The antibody Fv described here covers a largely helical surface of a STAS domain-containing protein from Nitrospira, where hydrophobic side chains lie among polar and charged ones. All structures and outcomes are computational predictions of binding, and none comes from an assay.

Target sequence: MYVDQRHLGDVVILDCCGRFDETDHSNFMNQIENLQGQGLTTVVLNLTSLYFLDPKVISLLHFAHEFLQSSGGSLSLVSPLSAVQNELNLANIPDSIPTYPTLYDALHRPYTFDKKNTPVAETALA

Starting design: VH: QVQLVQSGAEVKKPGASVKVSCETSGYTFDDHAISWVRQAPGHGLEWMGWILPGVEFANYAQKLQGRVTMTTDTSTSTAYMELRSLRSDDTAVYYCARAGSKRLHLAYWGQGTLVTVSS VL: DIQMTQSPSSVSASVGDRVTITCRASQGIKNNLAWFQHKPGKAPKLLIYAATKLLSGVPSRFSGSGSGTDFTLTISSLQPEDFATYYCQQNKRLSQTFGQGTRLEIK

Binder residues are marked HC (heavy chain) or LC (light chain) and numbered sequentially along each chain; unmarked residues belong to the target. Initially, HC W50, HC L52, HC L104 and LC L94 surround F63, HC F57 rests against H25, S26, M29 and L60, and LC R93 forms a salt bridge with E33. Each candidate is built from, and compared with, the working design, the best so far.

The first candidate, HC D30T+V55M, scores far below the starting design. In CDR-H2, valine lies against E22, H25 and L60; methionine keeps H25 and L60 but leaves E22, and the backbone hydrogen bond from HC E56 to H25 disappears. HC 30, in CDR-H1, only grazes S59 either way. The longer methionine may fit poorly, although the mutations are not tested separately.

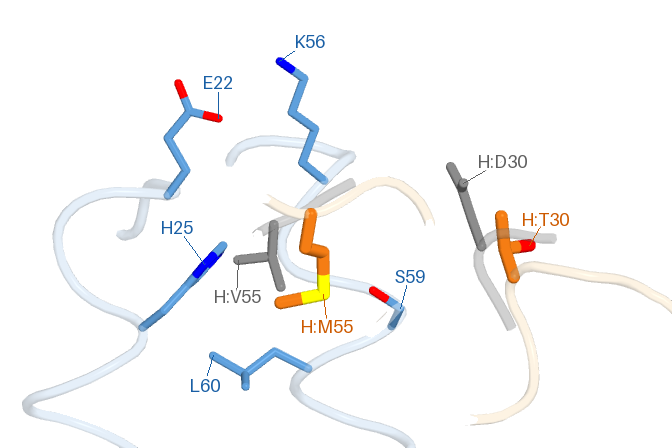
HC V55M and HC D30T near E22, H25, K56, S59 and L60, with old side chains gray, new ones orange and target residues blue. Here and below, any dashes link polar atoms that lie close in one sampled model; only those that persist from model to model count as bonds in the text.

HC V55A + LC K92Y scores above the starting design and becomes the working design. The binder repositions, and alanine trades valine's side-chain contacts for backbone hydrogen bonds to H25 and S59. In CDR-L3, tyrosine retains lysine's backbone bond to Q36 and also lies against that residue, while LC L94 reaches M29. Either mutation could be responsible. The HC E56 bond is again lost, so it appears dispensable.

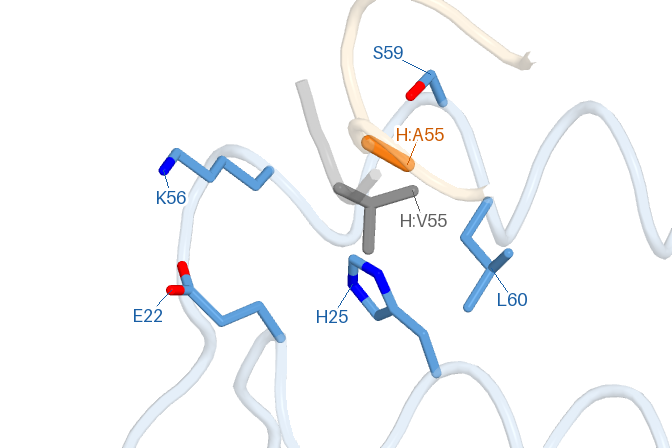
HC V55A with E22, H25, K56, S59 and L60.

With HC K102E+R103G + LC N32V, the candidate scores above the working design and replaces it. In CDR-H3, HC 102 exchanges contact with N117 for Q69, and glycine gives up arginine's hydrogen bond to the S70 backbone. In CDR-L1, valine rests on S70 where asparagine had bonded to its backbone. The binder moves again, gaining hydrogen bonds from HC D31 to H62 and HC H32 to E66 while losing those of HC A55 and LC K30. Removing the bulky arginine may let the loops settle differently on this helix.

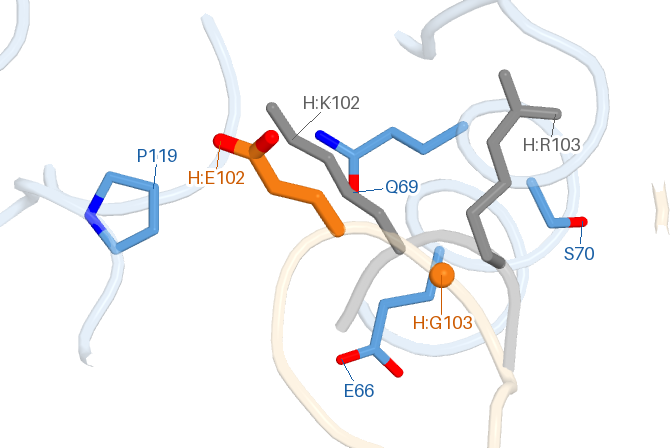
HC K102E and HC R103G near E66, Q69, S70 and P119, with the old binder superimposed on the new pose.

HC D31S + LC L55A scores level with the working design, which is kept. Serine still touches H62 but lacks aspartate's hydrogen bond, and alanine in CDR-L2 loses leucine's contacts with E122 and T123. Neither interaction seems essential.

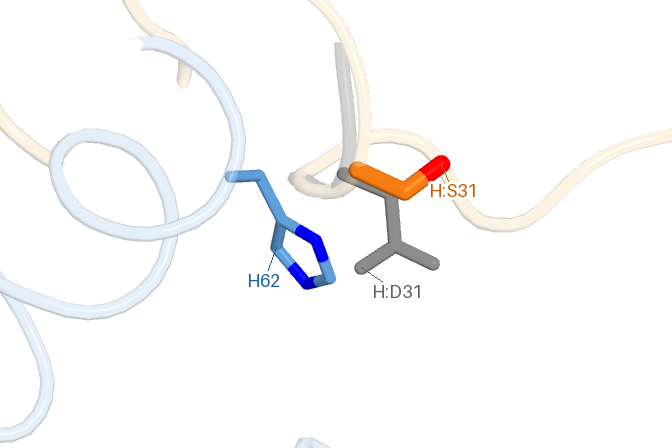
HC D31S beside H62.

HC D30E+S101P+G103F scores below the working design and is dropped. Proline loses serine's hydrogen bonds to E122, phenylalanine settles against S70 where glycine made only slight contact, and HC 30 remains peripheral. HC D31 leaves H62 and HC E102 leaves Q69. A rigid proline and a bulky ring could each disturb CDR-H3.

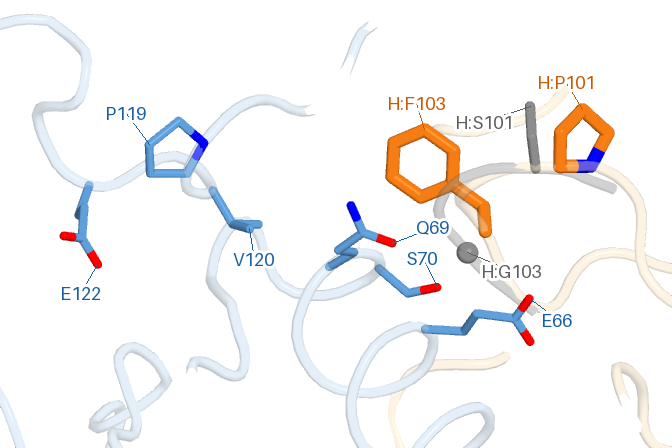
HC G103F and HC S101P with E66, Q69, S70, P119, V120 and E122.

The candidate carrying HC G100H+S101Y+G103K scores far below the working design and is discarded. Histidine and lysine find no lasting partner where the glycines had brushed the target, and tyrosine forfeits the E122 bonds and merely skims E66. The CDR-H1 bonds to H62 and E66 also vanish, suggesting that the enlarged CDR-H3 displaces its neighbour.

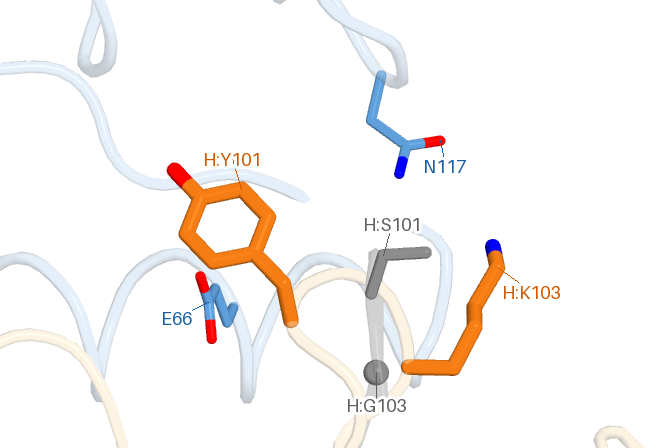
HC S101Y and HC G103K with E66 and N117, the old binder overlaid on the new pose.

For HC S101A + LC N31H, the score is essentially unchanged, and neither mutation is kept. Alanine loses the E122 bonds. In CDR-L1, asparagine had only grazed S70, whereas histidine bonds to its backbone and touches S71. These changes may cancel, or both may matter little.

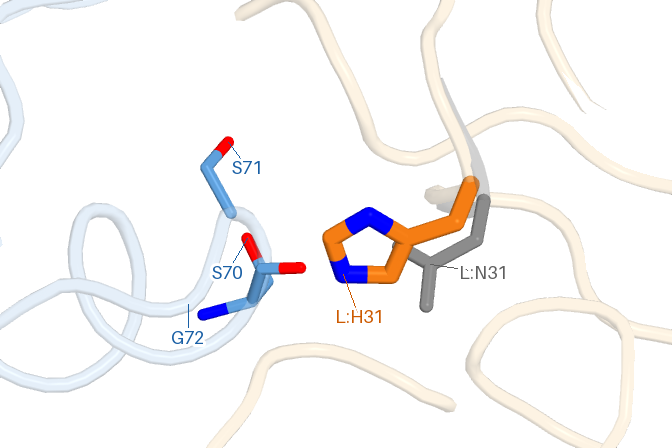
LC N31H beside S70, S71 and G72.

HC L104R + LC N31F+S56I scores below the working design and is set aside. Leucine in CDR-H3 lies against F63, E66 and F67; arginine retains F67 and reaches S70 but leaves the other two. Phenylalanine firms up contact with S70, and isoleucine in CDR-L2 turns a slight contact into packing against A121 and backbone bonds with E122 and A124. Although further bonds form elsewhere, CDR-H1 loses its bonds to H62 and E66. Putting a charge into the hydrophobic patch plausibly outweighs the peripheral gains.

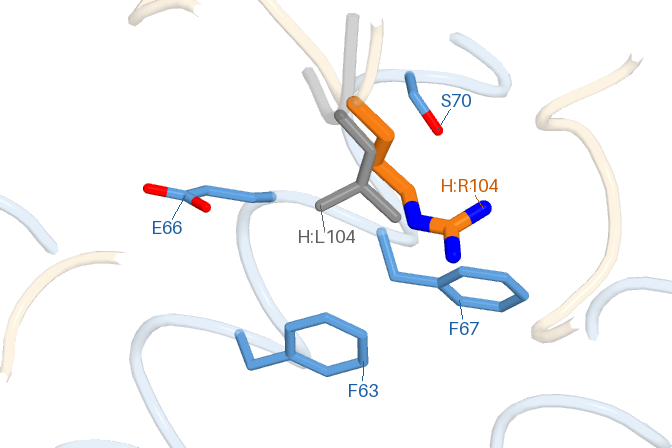
HC L104R with F63, E66, F67 and S70.

HC A33W+G54Q+S101K scores far below the working design and goes no further. Tryptophan in CDR-H1 touches F63, as alanine did. Glutamine in CDR-H2 bonds to the P55 backbone and rests on K56, which glycine scarcely reached. Lysine loses the E122 bonds despite its complementary charge, and the CDR-H1 bonds to H62 and E66 break. Crowding around F63 is one possible cause.

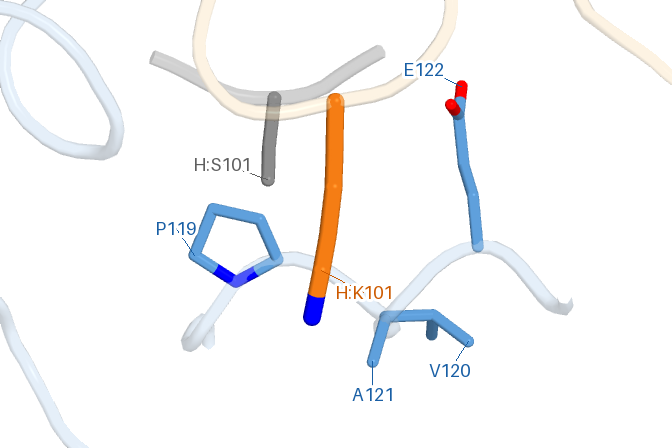
HC S101K near P119, V120, A121 and E122.

Combining HC A33V+F57H also gives a candidate that scores far below the working design, which stands. Valine preserves the F63 contact, while histidine in CDR-H2 keeps H25, S26 and M29 but loses phenylalanine's reach to L60. HC W50 and HC L52 now meet M29, LC L94 leaves it, and HC E102 leaves Q69. The more polar ring may suit M29 and L60 poorly, or valine may crowd F63.

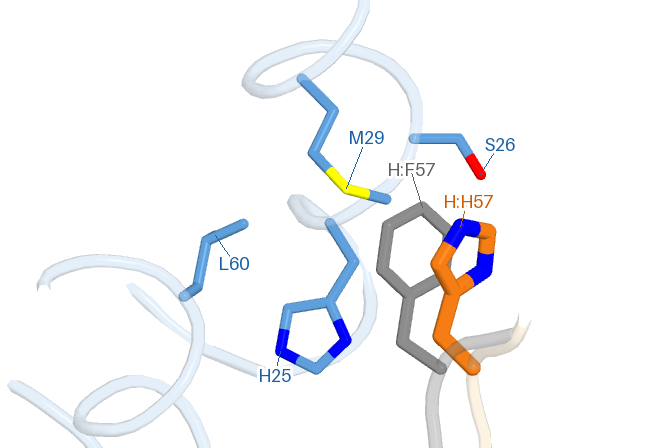
HC F57H with H25, S26, M29 and L60.

HC D31Y+S101M scores on a par with the working design and is not adopted. Tyrosine stays against H62 but hydrogen-bonds to the A91 backbone instead, and methionine loses the E122 bonds. Both positions appear tolerant, so side-chain size at HC 101 alone seems unlikely to explain the earlier declines.

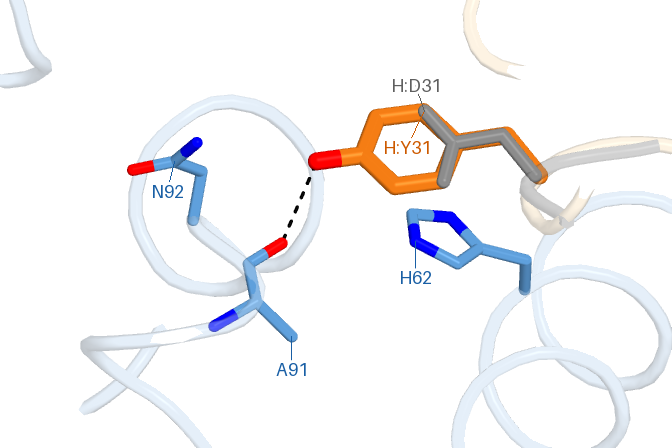
HC D31Y with H62, A91 and N92.

HC L52F+A55G + LC Y92D scores far below the working design and is dropped. Phenylalanine meets S59, L60 and F63 just as leucine did, and glycine, like alanine, makes only slight contact. Aspartate keeps the backbone bond to Q36 and replaces tyrosine's packing with bonds to Q36 and S71. Meanwhile HC F57 leaves L60, HC E102 leaves Q69, and LC R93 lies less closely against E33. The new hydrogen bonds may not compensate for disturbed packing.

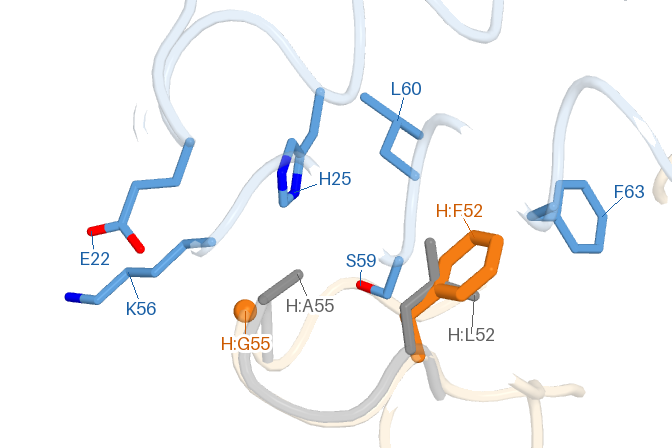
HC L52F and HC A55G with E22, H25, K56, S59, L60 and F63.

HC D31E + LC L55F+R93F scores about the same as the working design, which is retained. Glutamate touches H62 without aspartate's hydrogen bond, and LC F55 loses E122 and T123. LC F93 only brushes E33 and F67, abandoning arginine's salt bridge to E33 and bond to Q36, while LC L94 leaves M29. The contacts do not explain why these losses cost so little.

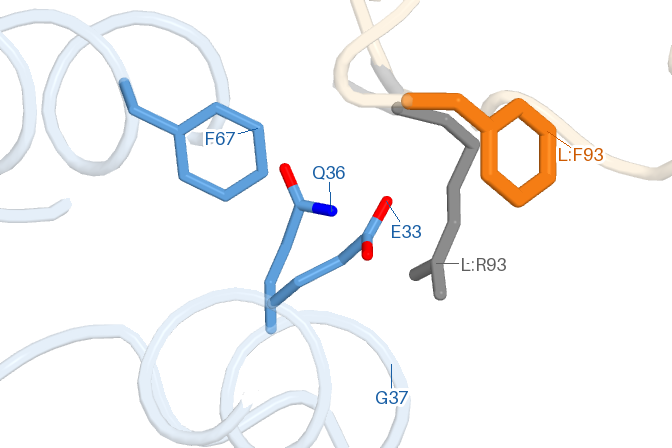
LC R93F with E33, Q36, G37 and F67.

HC S101E + LC Y92F scores neither above nor below the working design and is not carried forward. Glutamate loses the E122 bonds, while phenylalanine reproduces tyrosine's packing and backbone bond at Q36. The tyrosine hydroxyl thus appears unnecessary.

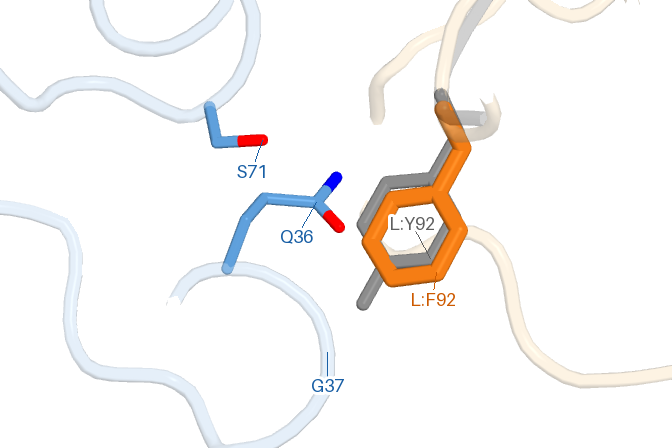
LC Y92F with Q36, G37 and S71.

The best design overall carries HC V55A+K102E+R103G + LC N32V+K92Y. It scores far above the starting design in predicted binding, and its interface is modelled with confidence.

Final design: VH: QVQLVQSGAEVKKPGASVKVSCETSGYTFDDHAISWVRQAPGHGLEWMGWILPGAEFANYAQKLQGRVTMTTDTSTSTAYMELRSLRSDDTAVYYCARAGSEGLHLAYWGQGTLVTVSS VL: DIQMTQSPSSVSASVGDRVTITCRASQGIKNVLAWFQHKPGKAPKLLIYAATKLLSGVPSRFSGSGSGTDFTLTISSLQPEDFATYYCQQNYRLSQTFGQGTRLEIK

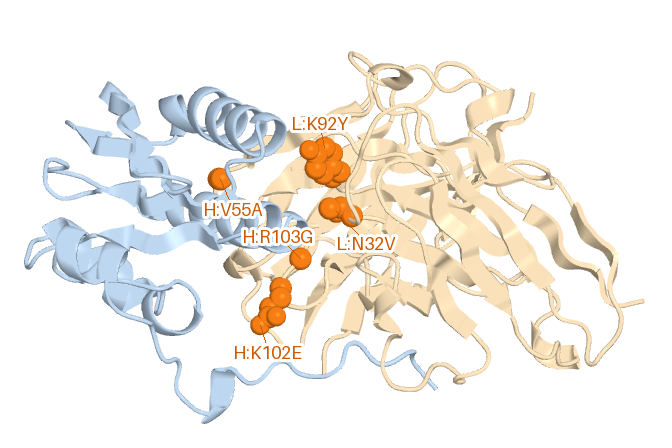
The final complex, with the target pale blue, the binder pale orange and side chains that differ from the start as orange spheres.

The predictions favor a closely fitted hydrophobic centre, though mutations were always combined and individual preferences are therefore inferred. F63 is enclosed by a small HC A33, aromatic HC W50 and aliphatic HC L52, HC L104 and LC L94, with the last two also covering F67. M29 and L60 appear to suit a nonpolar ring at HC 57. Around this centre, the favored pattern is alanine at HC 55, glycine at HC 100 and HC 103, glutamate at HC 102 against Q69, valine at LC 32 against S70, and an aromatic ring at LC 92 against Q36. Every candidate that loses the bond from HC H32 to E66 scores lower. By contrast, HC 31, HC 101, LC 55 and LC 93 accept some substitutions despite losing contacts. The predictions argue against added bulk at HC 33, HC 52 or the CDR-H3 glycines, a charge at HC 104, and trading central packing for hydrogen bonds at the rim.